User: The target is the YopX protein domain-containing protein from Kurthia: MFKIEFIEEGISIRKIILKNLKTCTEEICFDHTMLLSFRNFRFMEIGETYCCKLFLSGKVTADGETYRFNRYVSIGTQHFCEIVNFKGDIYYIEDFHMKNHCKFIRFHVERKDLIQVGEIIHPILSE

The starting nanobody, numbered sequentially along its chain, is: QVQLQESGGGLVQPGGSLRLSCAASGSISGVHPTGWYRQAPGKQREPVAISIGINLIAYAEPVKGRFTISRDNAQNKVYLQMNSLKPEDTAVYYCWLLLPNGIDASWGQGTQVTVSS

Predicted complex (target, then binder):
Amino acid sequence: MFKIEFIEEGISIRKIILKNLKTCTEEICFDHTMLLSFRNFRFMEIGETYCCKLFLSGKVTADGETYRFNRYVSIGTQHFCEIVNFKGDIYYIEDFHMKNHCKFIRFHVERKDLIQVGEIIHPILSE
Amino acid sequence: QVQLQESGGGLVQPGGSLRLSCAASGSISGVHPTGWYRQAPGKQREPVAISIGINLIAYAEPVKGRFTISRDNAQNKVYLQMNSLKPEDTAVYYCWLLLPNGIDASWGQGTQVTVSS
């Protein structure tokens, strides 16, 4: 779903620029899987396309962007809320952010991190 | 710009405990990836604990069950509770934080932990 446009190597993390091929949204996100495990996202290559899942760090605020709650989902051993913006971009947040029966959430995004690329999930989510 | 300062290191006997603190200066909001690394003399810096979200936490195998990372987001602090300390835990401990809008991690200067009889 996403084309890898750019990879910037840091000391402990990578900055990844993705393009959502459905919505045309450009995403700036980070890969820190190498901090924990040999099972990581190092296989990603510029110009290639992957199914990616993006985790949002931030907080619920009244002045945040509006997202629609789509569903609860498990990725590895952890549970998330799948949320969708008005363009159809799909993101994942920790489930404690959602109150029961809410269909919308206002969320201020501080950063985006890769938690799944293709079949490989972030090591922190696996046993 | 965020600056990190570790504290709480020191000399402790085997089996003892220490609580490291990492204070972040500057304006940050929300929950950000953070963690602790350590570096023993003559060795490369190695991960100890990482927290990506409030409930998304992982520990290096040698410290599982003995060390606990925690956060106080209201005070912009991260902690590392170290129990059942062993001589091999002797190292300089560094905290790190991924910046809200930044491209890099911010690192502290480190705090020395020495475990010896």

All structures and binding outcomes here are computational predictions, and none has been measured.

Does combining G30Y, I103F and A105V improve this binder's affinity?

Advisor: No, predicted affinity is about steady. In CDR3, Phe103 keeps isoleucine's contacts with target Glu8 and Lys15 and adds Gly10, Ile13 and Phe30. Binder Val105 meets target Ser12, while Tyr30 in CDR1 reaches target Glu110. The extra contact brings no clear benefit, so the starting sequence remains the current lead.

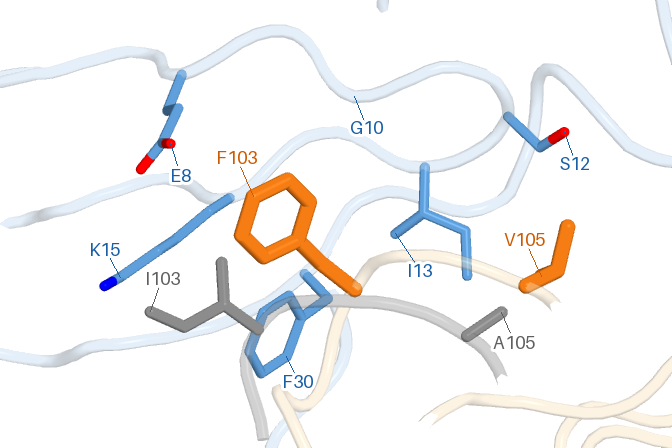
I103F and A105V near target Glu8, Ser12, Ile13 and Phe30, with old side chains gray, new ones orange and target residues blue. Dashes in these pictures mark polar contacts in a single prediction; a bond that most other predictions lack is treated as absent in the text.

User: Identify the impact of I50T, I54Q and L56F on binding strength.

Advisor: Predicted binding strength decreases. In the current lead's CDR2, Ile50 rests against target Leu35 and Leu36, Ile54 against target Phe96, and Leu56 against target Phe55, Gln78, Phe80 and Glu94. The mutations may disturb this largely hydrophobic fit, but the design cannot be placed reliably, so its contacts are unknown.

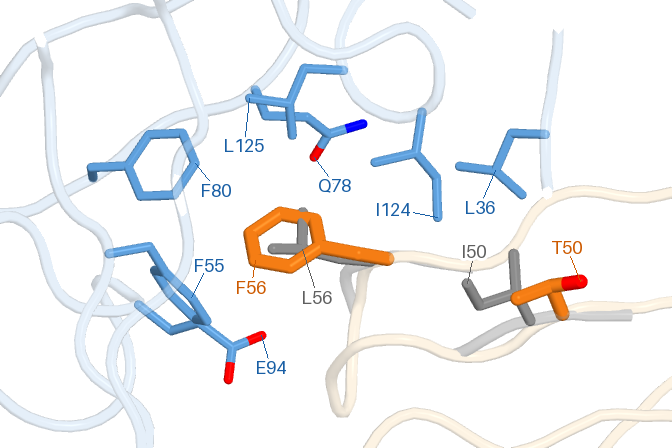
L56F and I50T with target Leu36, Phe55, Phe80 and Ile124.

User: Is the design with I57W, A58E and G102R a weaker or stronger partner?

Advisor: Weaker, the predictions suggest. Binder Glu58 lies against target Ile124 as alanine did, and Trp57 only grazes that residue. In CDR3, Arg102 stays at the fringe of target Phe30 and Arg111. These nearly unchanged contacts do not explain the drop.

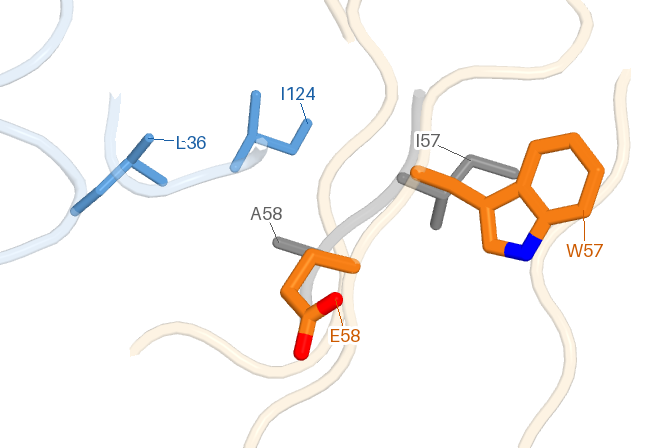
A58E and I57W with target Leu36 and Ile124.

User: What verdict would you give S29Q, A58V and I103V?

Advisor: Unfavourable; modelled binding goes down. Binder Gln29 loses serine's hydrogen bond to target Glu110, and the shorter Val103 keeps target Lys15 but loses Glu8. Those losses may outweigh binder Val58 reaching target Glu127, though no mutation is isolated.

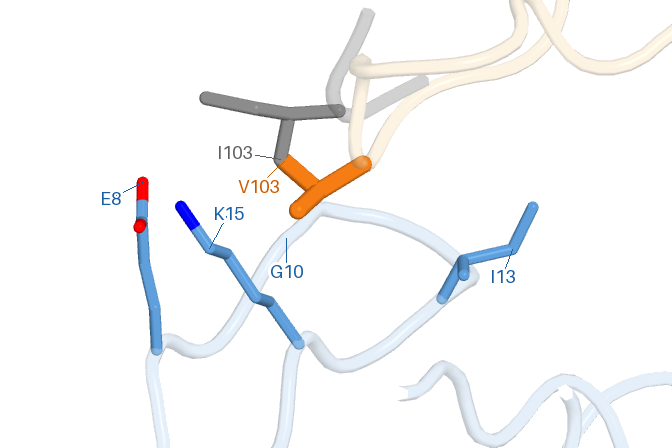
I103V near target Glu8 and Lys15, with the old binder overlaid on the new pose.

User: Is binding enhanced by D104E?

Advisor: No, it is predicted to be essentially unaltered. Asp104 in CDR3 only brushes target Ile13, and the longer glutamate, with the same charge, finds no stable partner. The starting sequence is still the current lead.

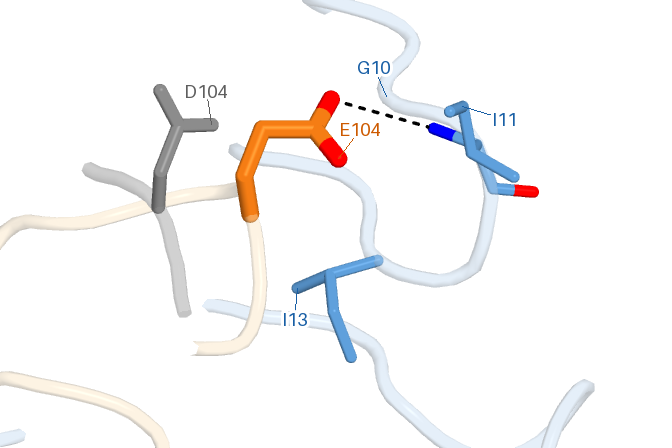
D104E with target Gly10, Ile11 and Ile13.

User: Tell me whether N101D improves affinity.

Advisor: No, computed affinity holds about steady. Asn101 in CDR3 skims target Glu110, while aspartate skims target Phe30 and Arg111. The position seems too loosely engaged for the added charge to matter.

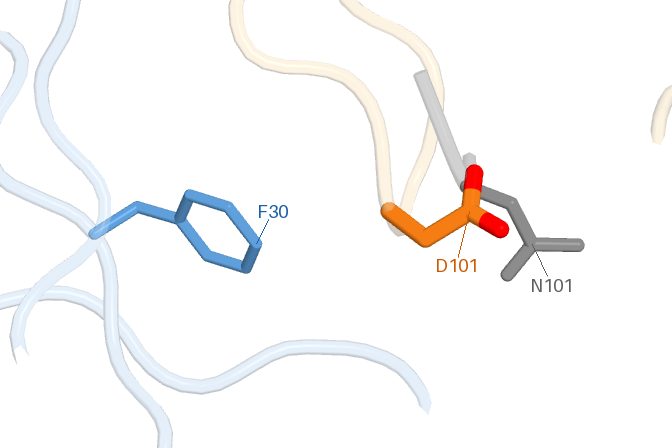
N101D near target Phe30, with the old binder overlaid on the new pose.

User: What is the impact of I52Y and P100H on binding strength?

Advisor: It is expected to decrease. Binder Ile52 sits against target His32 and Ile124, and binder Pro100 against target Glu110. Tyrosine might crowd its site, and losing proline might loosen CDR3, but there is no dependable model of this complex to support either idea.

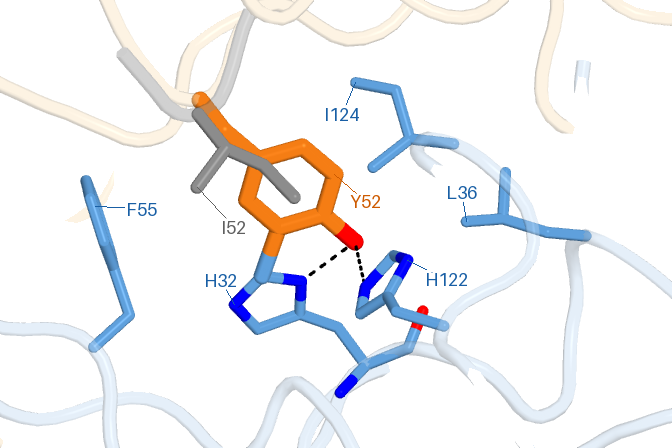
I52Y with target His32, Phe55, His122 and Ile124.

User: Do I50N, N101D and D104E together make a weaker or stronger partner?

Advisor: Stronger, by prediction, and this design becomes the current lead. Binder Ile50 touched target Leu35 and Leu36, whereas Asn50 touches Leu36 and Ile124. Both acidic replacements remain peripheral. Elsewhere, binder Trp107 meets target Leu35, binder Pro33 meets target His32, and the backbone of binder Pro100 hydrogen-bonds to target Arg111.

Since N101D and D104E are each neutral alone, I50N is the likeliest contributor, perhaps by letting the interface settle differently. A joint effect remains possible.

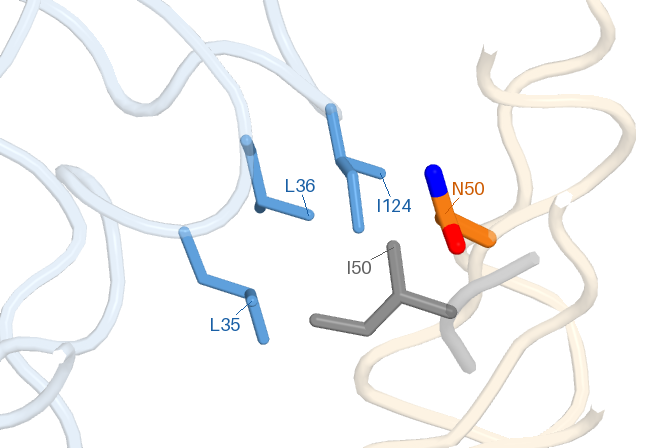
I50N with target Leu35, Leu36 and Ile124.

User: What is your verdict on L56I and A58K?

Advisor: Favourable; predicted binding goes up, and both mutations join the current lead. Binder Ile56 keeps leucine's contacts with target Phe55, Gln78, Phe80 and Glu94. Binder Lys58 retains target Ile124, gives up alanine's contact with Glu127, and hydrogen-bonds to the backbone of target Pro123 and Ser126. Lysine can lay its carbon chain along a hydrophobic residue while its amine reaches backbone carbonyls. That plausibly explains the gain, although L56I may contribute.

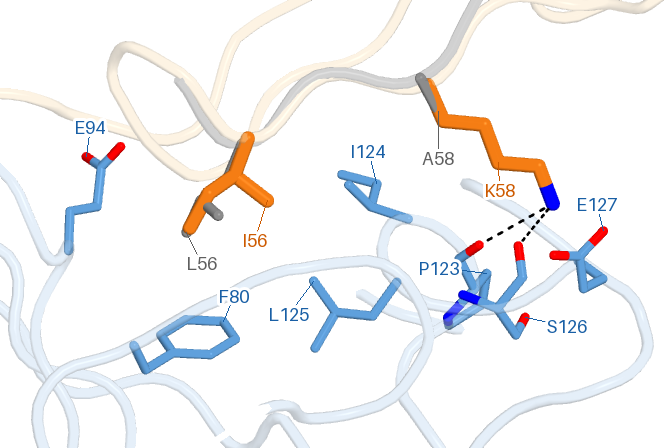
L56I and A58K with target Phe80, Glu94, Pro123, Ile124 and Ser126.

User: Do V31L and I57Q enhance binding?

Advisor: No, modelled binding is essentially unaltered, and neither is kept. Binder Leu31 grazes target Ser57 and Glu110 as valine did, plus Gly58. Binder Gln57, like isoleucine, only skirts target Gln78 and Ile124. Both side chains appear marginal to the interface.

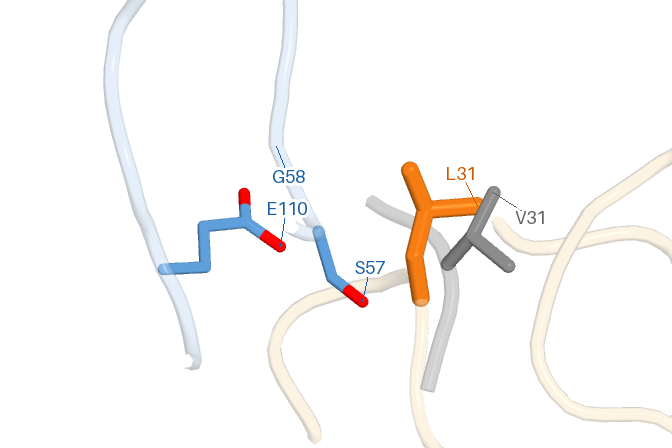
V31L with target Ser57, Gly58 and Glu110.

User: Does I52L improve affinity?

Advisor: Yes, predicted affinity improves, making this design the current lead. Leu52 in CDR2 keeps target Phe55, His122 and Ile124 and exchanges target His32 for Leu125. Leucine branches farther from the backbone than isoleucine, which may suit this hydrophobic patch better.

CDR1 also engages more closely: Ser29 meets target Lys59, and the backbones of Gly30 and Val31 hydrogen-bond to target Glu110 and Gly58, respectively. Meanwhile, binder Ile56 loses target Phe55 and binder Leu98 loses target Ile13.

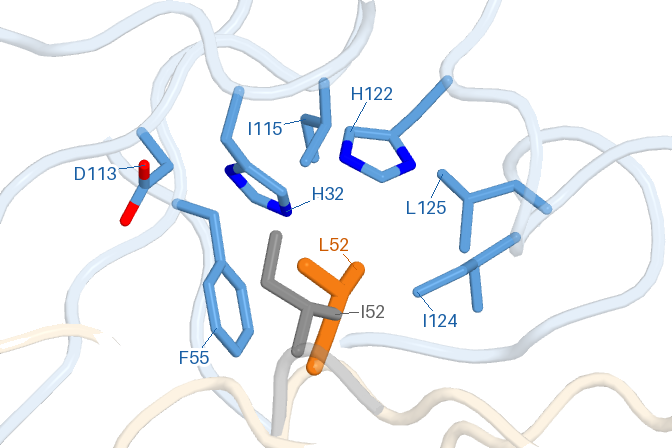
I52L with target His32, Phe55, His122, Ile124 and Leu125.

User: Identify the impact of I56P, P100H and D101H.

Advisor: Computed binding strength decreases sharply. In the current lead, Ile56 rests on target Gln78, Phe80 and Glu94 and makes a backbone hydrogen bond to Glu94. Binder Pro100 lies against target Glu110, while Asp101 is peripheral. Proline lacks an amide hydrogen and could disrupt the bonding at position 56, but with no trustworthy pose, the cause stays uncertain.

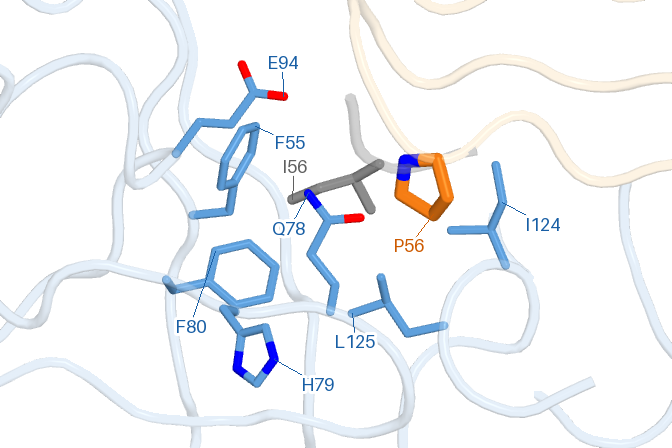
I56P with target Phe55, Gln78, Phe80 and Glu94.

User: Is the G53R design a weaker or stronger partner?

Advisor: Much weaker, according to the prediction. Gly53 in CDR2 hardly reaches target Glu94, whereas arginine presses against both Glu94 and Phe55. However, binder Ser29 and Gly30 lose their hydrogen bonds to target Glu110, and Ser29 leaves target Lys59. Accommodating so large a side chain may shift the binder, despite the opposite charge nearby.

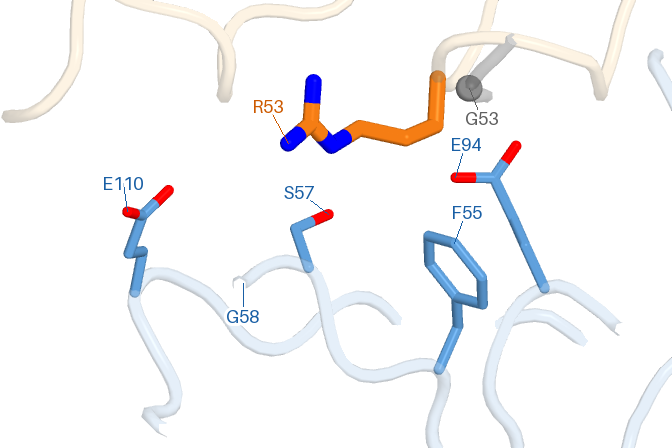
G53R with target Phe55, Glu94 and Glu110.

User: What verdict does A105M get?

Advisor: Unfavourable; expected binding goes down. Met105 in CDR3 settles against target Ile13 and Leu35, which alanine only brushed, but binder Glu104 loses its hydrogen bond to the backbone of target Ile11. The added bulk may nudge the loop out of place.

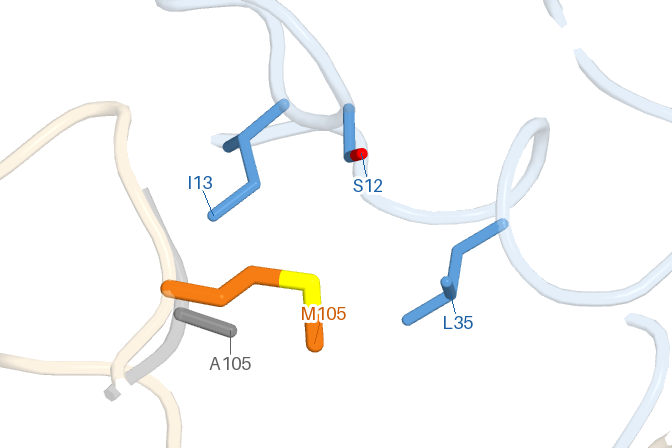
A105M with target Ser12, Ile13 and Leu35.

User: Is binding enhanced by G53T with L98Q?

Advisor: No, predicted binding is essentially unaltered, so the current lead stands. Binder Thr53 contacts target Phe55 and hydrogen-bonds to Glu94. In CDR3, Leu98 lay against target His32 and Arg111, whereas Gln98 touches Ile13 and hydrogen-bonds to Arg111.

The same CDR1 contacts disappear as with G53R, so their loss alone cannot explain that design's large drop. Here the new hydrogen bonds may compensate, or threonine may simply fit more easily.

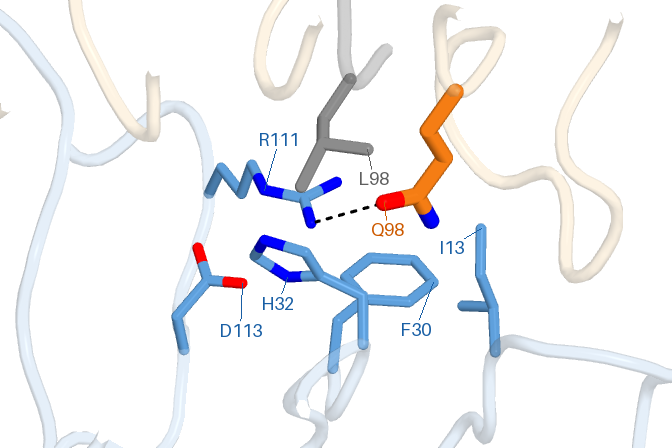
L98Q with target Ile13, His32 and Arg111.

User: Tell me whether L52N, G102I and E104M improve affinity.

Advisor: No, modelled affinity drops steeply. Binder Asn52 puts a polar group where leucine met a hydrophobic patch. Binder Ile102 may restrict a backbone that hydrogen-bonds to target Arg111, and Met104 lacks the carboxylate that bonds to the backbone of target Ile11. These are inferences from the current lead, since this design's placement is unreliable.

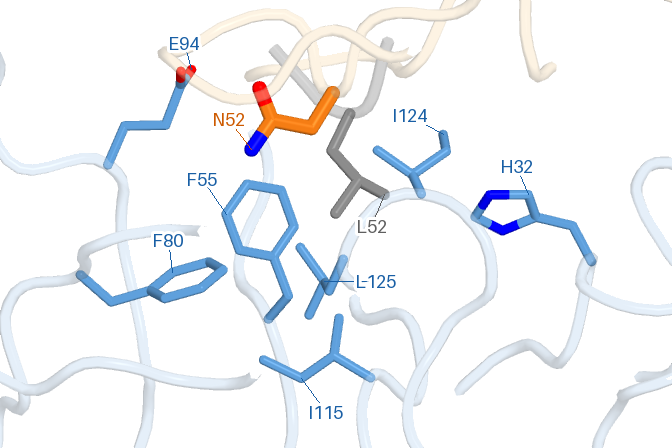
L52N near target Phe55, Ile124 and Leu125, with the variant overlaid on the earlier design's pose.

User: Which design is best overall?

Advisor: The one carrying I50N, I52L, L56I, A58K, N101D and D104E. It is predicted to bind far better than the starting nanobody, with a confidently modelled interface.

Its sequence is: QVQLQESGGGLVQPGGSLRLSCAASGSISGVHPTGWYRQAPGKQREPVANSLGINIIKYAEPVKGRFTISRDNAQNKVYLQMNSLKPEDTAVYYCWLLLPDGIEASWGQGTQVTVSS

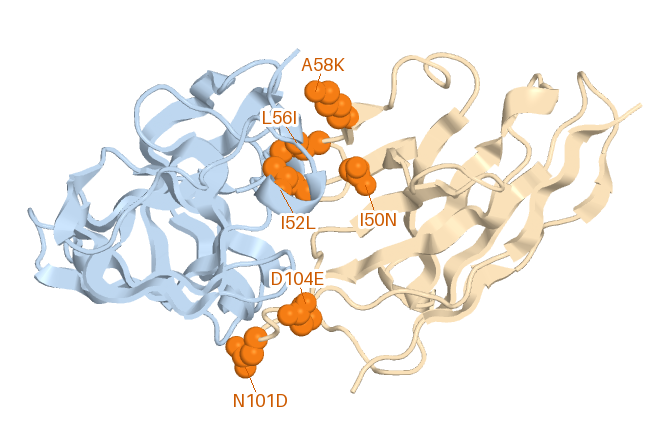
The whole final complex, with the target pale blue, the binder pale orange and the mutated side chains as orange spheres.

User: What does this target want from a binder?

Advisor: In CDR2, the predictions favour aliphatic side chains of suitable shape: Leu52 against target Phe55, His122, Ile124 and Leu125, Ile54 against target Phe96, and Ile56 against target Phe80. Backbone hydrogen bonds tie this loop to target Glu94. Binder Asn50 beside target Leu36, and Lys58 reaching the target backbone at Pro123 and Ser126, are also favoured, though each comes from a combined design.

Around this core, the best model has small Ser29 and Gly30 in CDR1 bonding to target Glu110, the CDR3 backbone bonding to target Arg111, and binder Glu104 bonding to the backbone of target Ile11. The binder's aromatic Tyr37, Trp96 and Trp107 gather around target Leu35.

The predictions argue against arginine at binder position 53 and methionine at 105. Less directly, they disfavour tyrosine or asparagine at 52, proline at 56 and histidine at 100, all seen only in combinations. Overall, they favour close fit and hydrogen bonds involving the backbone over added bulk.